Target, a helix-turn-helix transcriptional regulator from Pseudomonadota: MKAIQLKMARAAVGLGVRELAELAGVTANTITRIENGADAKQSTLDALQAVLERDVIFLSDGETTSGGPGVRLRDKFGQGTE

Starting binder, a 119-residue nanobody: QVQLVESGGGLVQPGGSLRLSCAASGSGFFPLIMGWYRQAPGEQRESVASMDSIGNTRYADSVKGRFTISRDNAKNTVALQMNSLKPEDTAVYYCHADIMTRPGSGDYWGQGTQVTVSS

This is the structural model for those sequences.
């Protein structure tokens, strides 16, 4: 997961920085720094990705079509379980 | 703890309208998707309509053009306006939410509200 993909995914699911921080167990400043290009521990990136992957798919450069890295919303319609 | 409470079901004649409402209450949660499922006797529960937190909607083909979902993110409420009701719409309607919390995410369900369309 790249920094631009973090910001794309957060926007796609409608989470603010503070909300994502709470859900991932990190500080809001940590997310802001990563989105601004700071290096991060792999454990921090994994925690952020784990929260967001429930609702998005991270696409590598050129995956599915030509272009850079991206995200795609998962289709969760009709997938609710008891 | 998160609880979903539905209201607005009832008995209506074919061609009539009903509006269902659902509120999610509790603390420390973020509803990503809110929506409605329904289940008729002897059938599997099916998705009717959903809306995500940024306003994208989905509808079952059988209700498109007749049902409209709306959502108030500040109040964590979702509503389903059901117009041009048919006997085939008779079912128990369940509020559904896909909710994120720190210890985990999951599906939450209301208790169900009966909608009966009959002359």
């Amino acid at each position: 997961m790249k920094a631009i993909q973090l910001k794309m995914a957060r926007a796609a699911v409608g989470l603010g920085v503070r909300e994502l921080a709470e859900l991932a167990g990190v500080t809001a400043n940590t997310i802001t720094r990563i989105e601004n290009g700071a290096d991060a521990k792999q454990s921090t990136l994994d925690a952020l990705q784990a929260v967001l992957e429930r609702d998005v798919i991270f696409l590598s450069d050129g995956e599915t079509t030509s272009g850079g890295p991206g995200v795609r919303l998962r289709d969760k319609f009709g997938q609710g379980t008891e | 703890q998160v609880q979903l409470v539905e209201s607005g079901g009832g008995l209506v004649q074919p061609g009539g309208s009903l509006r269902l409402s659902c509120a999610a209450s509790g603390s420390g949660f973020f509803p990503l998707i809110m929506g409605w499922y329904r289940q008729a006797p002897g059938e599997q529960r099916e998705s009717v309509a959903s809306m995500d937190s940024i306003g994208n909607t989905r509808y079952a083909d059988s209700v498109k053009g007749r049902f409209t979902i709306s959502r108030d993110n500040a109040k964590n409420t979702v509503a389903l306006q059901m117009n041009s009701l048919k006997p085939e719409d008779t079912a128990v309607y369940y509020c559904h939410a896909d909710i994120m919390t720190r210890p985990g995410s999951g599906d939450y369900w209301g208790q169900g509200t009966q909608v009966t369309v009959s002359s």

Residues are numbered sequentially along each chain, without an antibody numbering scheme. All structures and binding effects here were computed, and none has been tested experimentally.

The site combined a helical surface with the target's C-terminal tail. On the helical side, binder Phe30 lay against target Leu15 and Glu19, and binder Met100 against target Leu23 and Val51. Binder Asp98 formed a salt bridge with target Lys76, while the rest of the tail, from Phe77 to Thr81, ran across CDR2, the framework and the base of CDR3. Each design was compared with the best so far, called the reference, which was initially the starting nanobody.

## Design 1

L32T/I33L/D52F ranked better than the start and became the reference. In CDR1, Leu32 had only grazed the target, whereas Thr32 packed on target Val13 and hydrogen-bonded to Asp55. Leu33 kept the contact with target Lys76. In CDR2, Asp52 had lacked a steady partner, but Phe52 reached target Asp55, Leu73 and Lys76. Binder Ile54 also settled against target Ala12 and Leu73. Both the hydrogen bond and the added packing could have contributed.

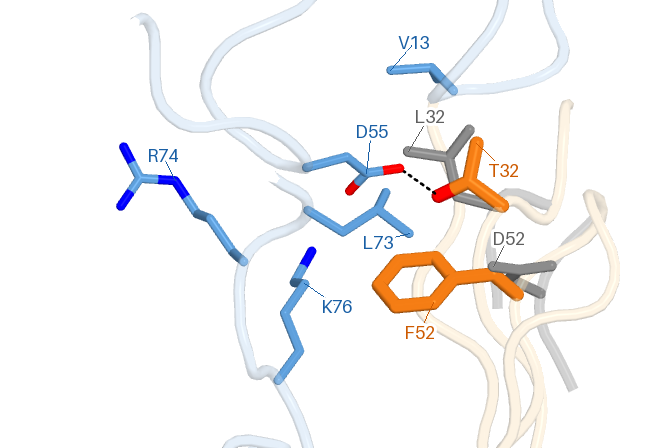
D52F and L32T near target Val13, Asp55, Leu73 and Lys76, with old side chains gray, new ones orange and target residues blue. The close-ups each come from a single predicted structure, whose polar contacts are dashed; a bond that most other predictions lack is treated as absent in the text.

## Design 2

F52L/Y59F/D107G was predicted to impair binding severely, and no reliable pose emerged. In the reference, Asp107 of CDR3 hydrogen-bonded to target Thr81, which glycine has no side chain to do. Leucine also offered less surface than Phe52, while binder Tyr59 had scarcely met the target. The effects could not be separated.

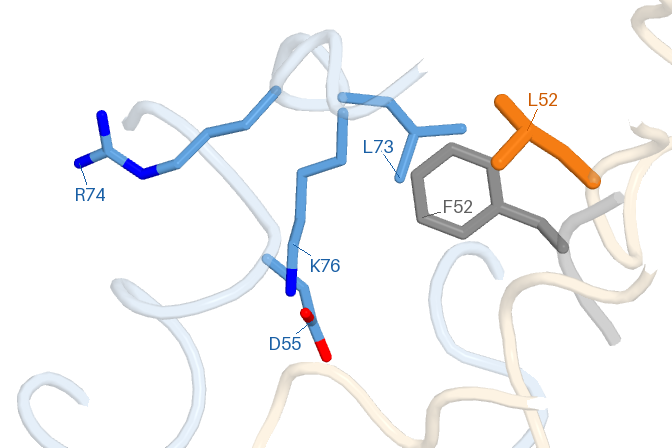
F52L beside target Asp55, Leu73, Arg74 and Lys76.

## Design 3

With I54F/T101V/G106E, the modelled interaction got weaker. Binder Phe54 lay on target Gly14, giving up the isoleucine's contacts with Ala12 and Leu73, perhaps because the ring fitted poorly there. Val101 and Glu106 in CDR3 made little or no contact, and binder Asp98 lost a salt bridge to target Arg54.

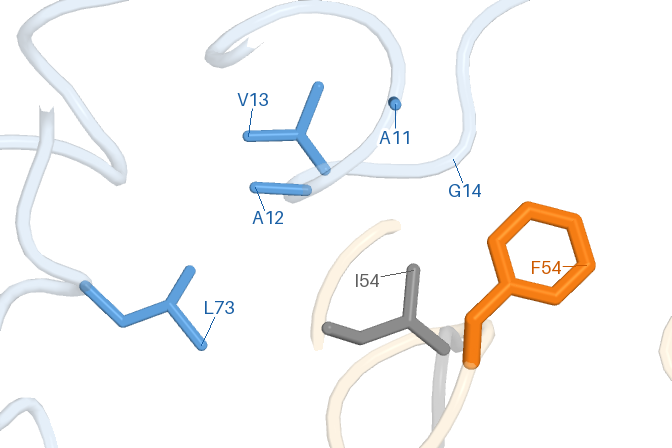
I54F near target Ala12, Gly14 and Leu73.

## Design 4

S50D/R58K outperformed the reference in silico and replaced it. Both substitutions were in CDR2. Asp50 packed on target Phe77, which Ser50 had only brushed. Lys58 preserved the arginine's salt bridge to target Asp75 and its contact with Phe77, and added packing on Asp75. A closer fit around this stretch of the tail may explain the gain.

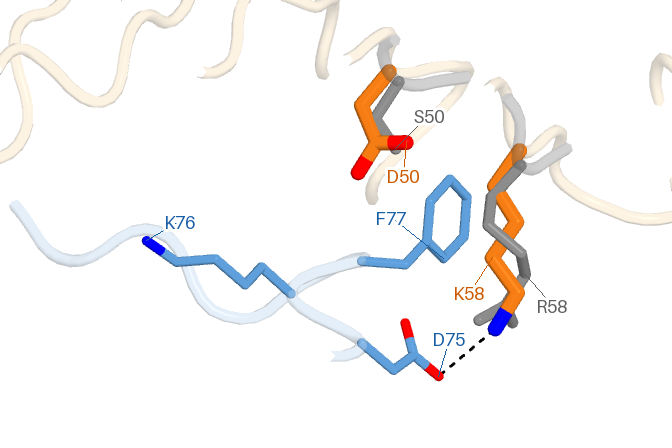
R58K and S50D with target Asp75, Lys76 and Phe77.

## Design 5

S105P/D107N ranked worse. Binder Pro105 touched target Arg54 much as serine had. Asn107 stayed on target Gly80 but lost the hydrogen bonds to Thr81, and framework Arg45 lost contact with target Glu82. The neutral amide, a weaker acceptor than a carboxylate, may have loosened the end of the tail.

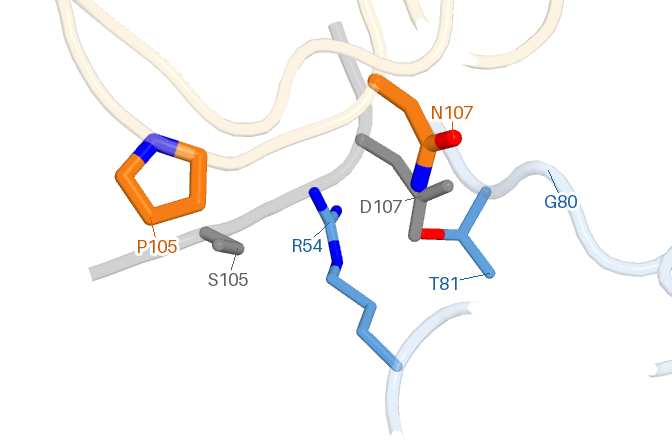
D107N and S105P near target Arg54, Gly80 and Thr81.

## Design 6

F30H/S105R was expected to hurt binding. The more polar His30 contacted target Leu15 and Glu19, where Phe30 had covered Gly14 and Leu15. Binder Arg105 gained a salt bridge to target Asp55 and a hydrogen bond to the Val51 backbone, but also approached the positive Arg54 and Lys76. Repulsion, or poorer hydrophobic packing in CDR1, may have outweighed the new bonds.

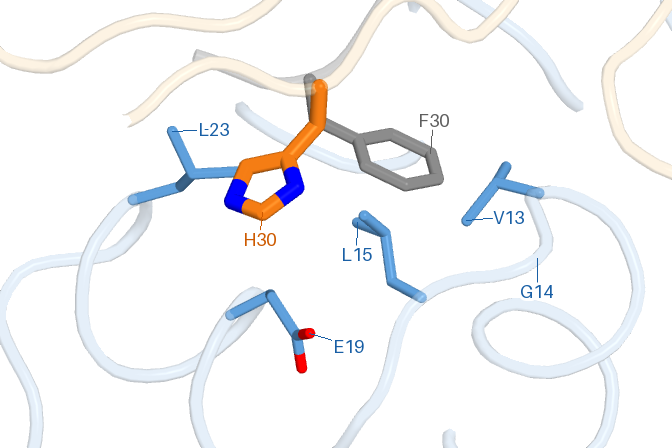
F30H beside target Gly14, Leu15 and Glu19.

## Design 7

F30L/D98N/M100F underperformed badly in silico, leaving no trustworthy pose. Binder Asp98 had bridged target Arg54 and Lys76, and asparagine removed the charge needed for that. Flexible Met100 had fitted among target Val13, Leu23, Val51 and Arg54, where a rigid ring might not. The smaller Leu30 was another possible cause.

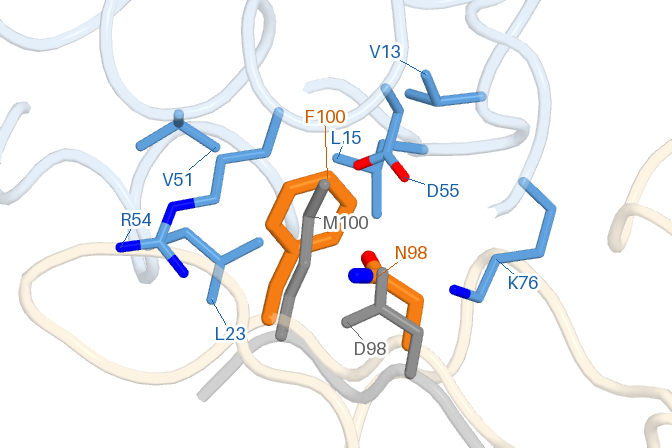
M100F and D98N near target Val13, Leu23, Val51, Arg54 and Lys76.

## Design 8

The modelled interaction weakened with F52Q/K58R/S105Y. Binder Gln52 only skimmed target Leu73 and Arg74, without the phenylalanine's packing. Arg58 retained the salt bridge to target Asp75, and Tyr105 simply took over serine's contact with target Arg54. Binder Asn56 also lost its contact with target Leu73, so looser packing of CDR2 may explain the result.

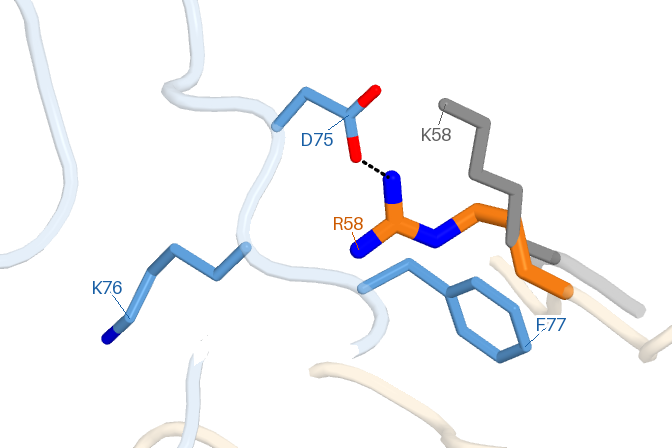
K58R beside target Asp75, Lys76 and Phe77.

## Design 9

I54N/K58Y/D107F ranked far worse and could not be placed with confidence. Each substitution changed the chemistry of an existing contact. Asparagine replaced a hydrophobic side chain against target Ala12 and Leu73, tyrosine removed the charge facing target Asp75, and phenylalanine removed the acceptor for target Thr81.

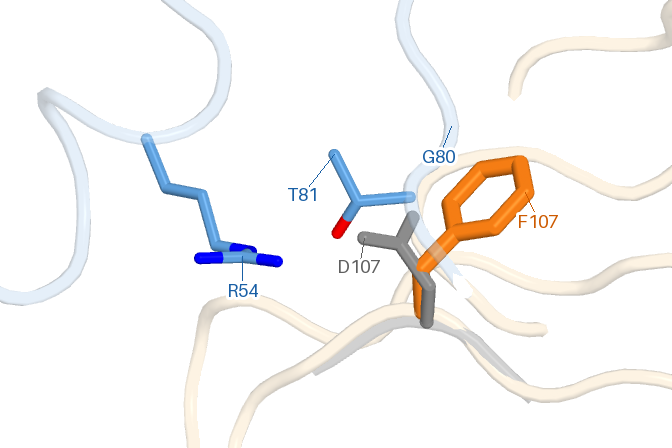
D107F laid onto the reference pose, near target Arg54, Gly80 and Thr81.

## Design 10

A large loss of binding was predicted for F30I/R102F/S105D, with no dependable pose. Branched Ile30 may have covered target Gly14 and Leu15 less well than a flat ring. Binder Arg102 had only fringed target Glu22 and Leu23. Asp105 might have paired with target Arg54, but the target's acidic Asp55 was also nearby.

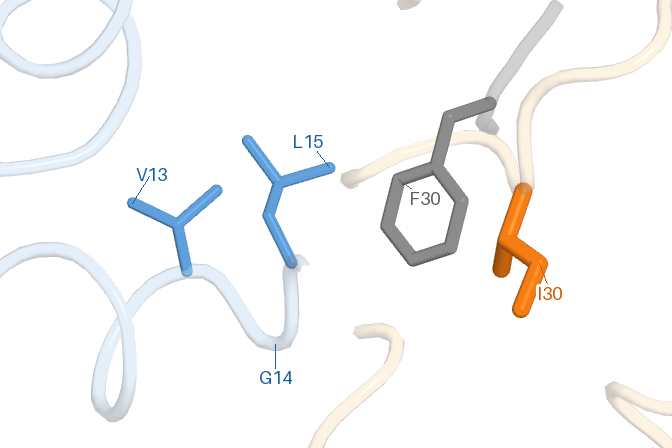
F30I laid onto the reference pose, near target Val13, Gly14 and Leu15.

## Design 11

F52L/S53G underperformed in silico. Binder Leu52 reached target Leu73 but no longer Asp55 or Lys76. Gly53 lost the serine's hydrogen bond to the backbone of target Val13, and binder Ile54 came away from target Leu73. CDR2 thus appeared to lose both packing and a polar anchor.

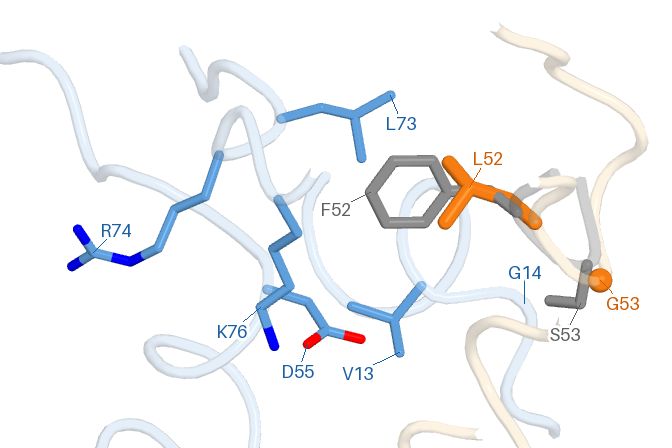
F52L and S53G near target Val13, Asp55, Leu73 and Lys76.

## Design 12

D98Q/D107L was expected to hurt binding greatly, and its pose was unresolved. Both CDR3 carboxylates were gone. Glutamine could not form the salt bridges to target Arg54 and Lys76, and a leucine side chain could not hydrogen-bond to target Thr81. The result suggested that at least one aspartate mattered.

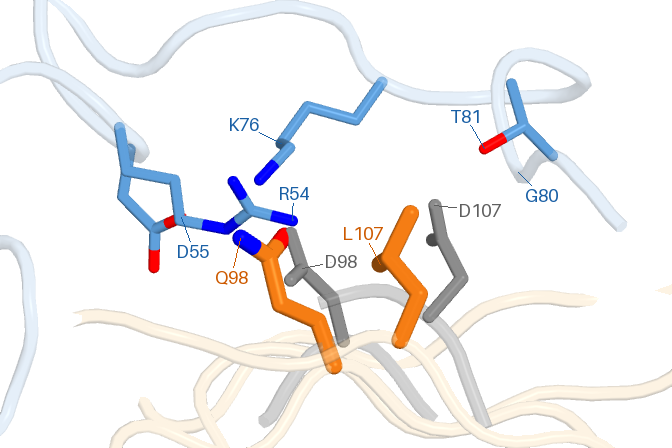
D107L and D98Q laid onto the reference pose, near target Arg54, Lys76 and Thr81.

## Design 13

L33D/D50R ranked far below the reference, with no credible pose. Binder Leu33 had packed on target Lys76. Aspartate offered an opposite charge but little surface for the lysine's hydrocarbon stem. Binder Arg50 put a long, positive side chain where a short acid had met target Phe77, so crowding or repulsion from Lys76 was also plausible.

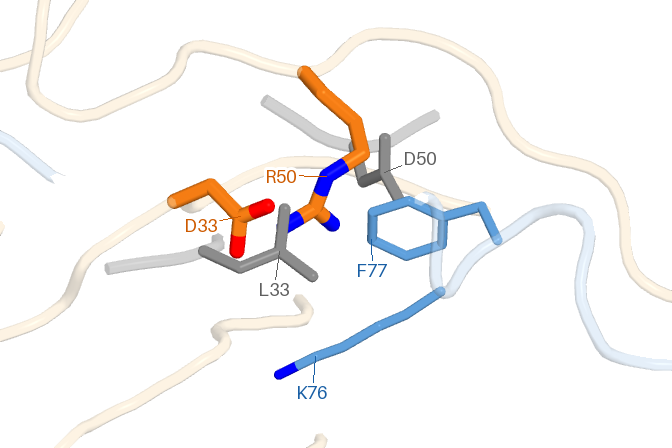
D50R and L33D with target Lys76 and Phe77.

## Design 14

For F30S/K58L/D107H, the modelled interaction became much weaker and the pose uncertain. The binder gave up the ring against target Leu15, the positive charge opposite target Asp75 and the carboxylate at target Thr81. Any of these losses could have been responsible.

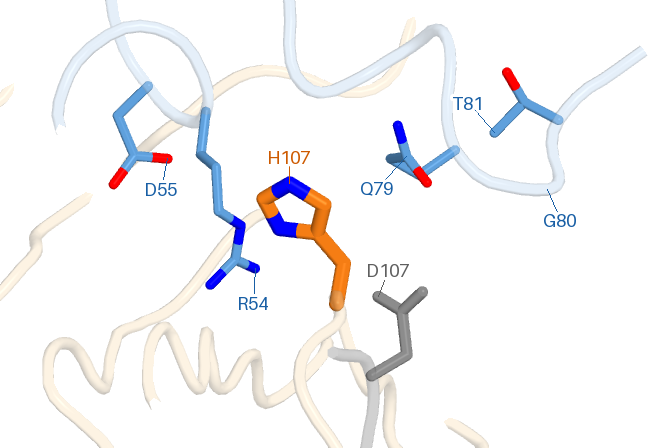
D107H near target Gln79, Gly80 and Thr81.

## Design 15

G28M/S105D/G106P was predicted to impair binding sharply, again without a reliable pose. The earlier contacts explained little: binder Gly28 had no steady partner, Ser105 rested on target Arg54, and Gly106 only brushed it. Glycine permits backbone angles that other residues, especially proline, disfavor, so the loops may have changed shape.

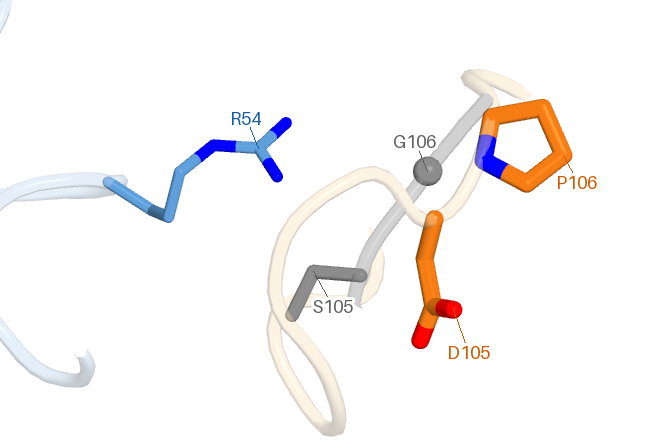
S105D and G106P beside target Arg54.

## Design 16

L33Y/Y59D ranked worse. Binder Tyr33 kept the packing on target Lys76 and added a hydrogen bond to the Arg74 backbone, while position 59 remained marginal. Despite some other gains, binder Phe52 lost target Lys76, and binder Ile54 and Asn56 lost target Leu73. The larger ring may have displaced CDR2.

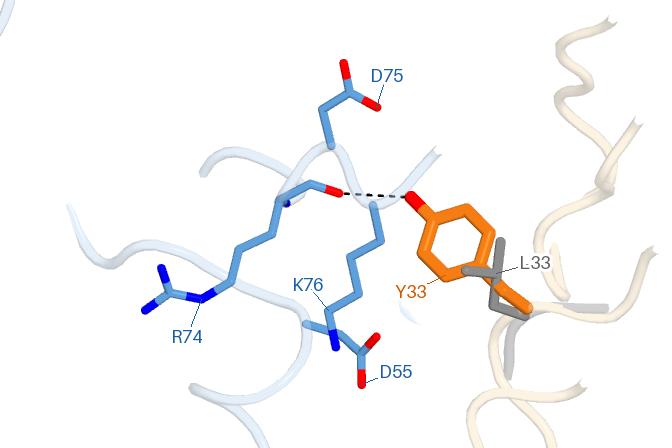
L33Y near target Asp55, Arg74 and Lys76.

## Design 17

F52D/M100L/S105G was predicted to improve binding and became the reference. Binder Asp52 left the phenylalanine's partners and packed on target Phe77. Leu100 kept target Leu23 and Arg54 but not Val13 or Val51, and Gly105 only grazed Arg54. Binder Ile54 lost its packing too.

In exchange, binder Leu33 reached target Phe77, Asp50 hydrogen-bonded to the target's Gly78 backbone, and Thr32 packed on target Asp55. Better seating of the tail may have outweighed the losses, though no substitution could be credited alone. Aspartate had been the starting residue at 52, so a ring there was evidently dispensable in this setting.

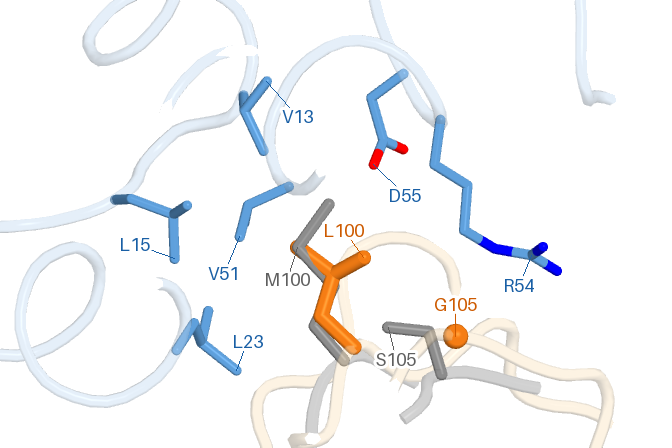
M100L and S105G near target Val13, Leu23, Val51 and Arg54.

## Design 18

F30L/R102K underperformed the new reference by a wide margin in silico and gave no convincing pose. Binder Phe30 had by now spanned target Leu15, Glu19, Glu22 and Leu23, a patch leucine might not fill. Lys102 conserved the charge of a peripheral residue, making the lost ring the likelier cause.

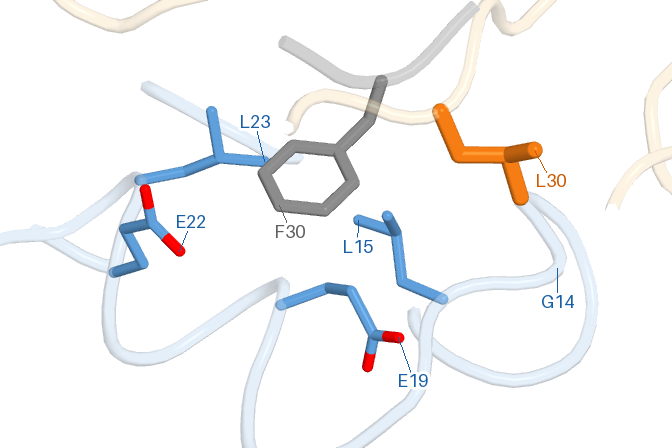
F30L laid onto the reference pose, near target Leu15, Glu19, Glu22 and Leu23.

## Design 19

L33K/D98E ranked far worse, with no well-defined pose. Binder Lys33 put a positive charge where leucine had packed on target Lys76 and Phe77, inviting repulsion. Glu98 kept its charge, but its extra length may have misaligned the salt bridges to target Arg54 and Lys76.

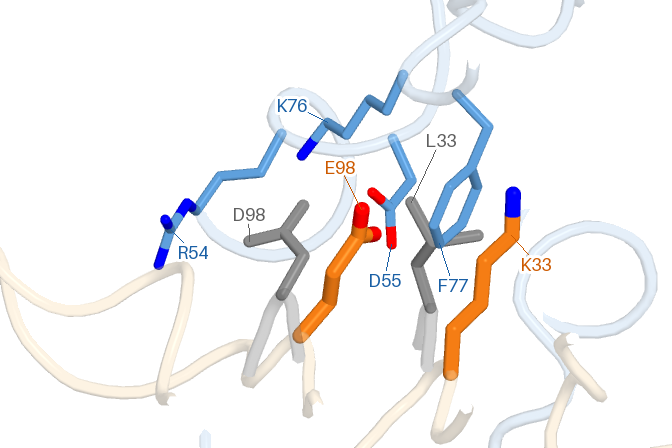
D98E and L33K near target Arg54, Lys76 and Phe77.

## The best design and what the predictions favored

Design 17 was the best overall: QVQLVESGGGLVQPGGSLRLSCAASGSGFFPTLMGWYRQAPGEQRESVADMDSIGNTKYADSVKGRFTISRDNAKNTVALQMNSLKPEDTAVYYCHADILTRPGGGDYWGQGTQVTVSS

It carried L32T/I33L/S50D/R58K/M100L/S105G and ranked far better than the start, with moderate confidence in its predicted interface.

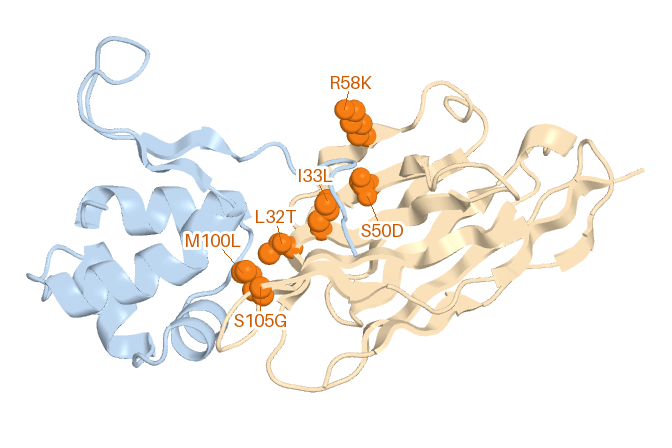
The whole final complex, with the target pale blue, the binder pale orange and side chains that differ from the start as orange spheres.

Because substitutions always came in groups, the preferences at single positions remain inferences. On the helical surface, the predictions favored an aromatic Phe30 against target Leu15 and Leu23, and an aliphatic residue at binder position 100. Small hydroxyl side chains suited binder positions 32 and 53, bonding to target Asp55 and the Val13 backbone. A short acid, binder Asp98, bridged target Arg54 and Lys76.

Along the tail, they favored binder Leu33 against target Lys76 and Phe77, with Asp50, Asp52, Asn56 and Lys58 of CDR2 gathered around that ring. Binder Asp107 hydrogen-bonded to target Thr81. Framework Tyr37 and Trp109 held the tail's backbone and Arg45 paired with target Glu82, although these were never varied.

Every design that replaced binder Phe30, Asp98 or Asp107 ranked worse. The predictions also argued against charged or bulky residues at binder position 33, anything larger than serine at 105, and added positive charge near the target's Arg54 and Lys76.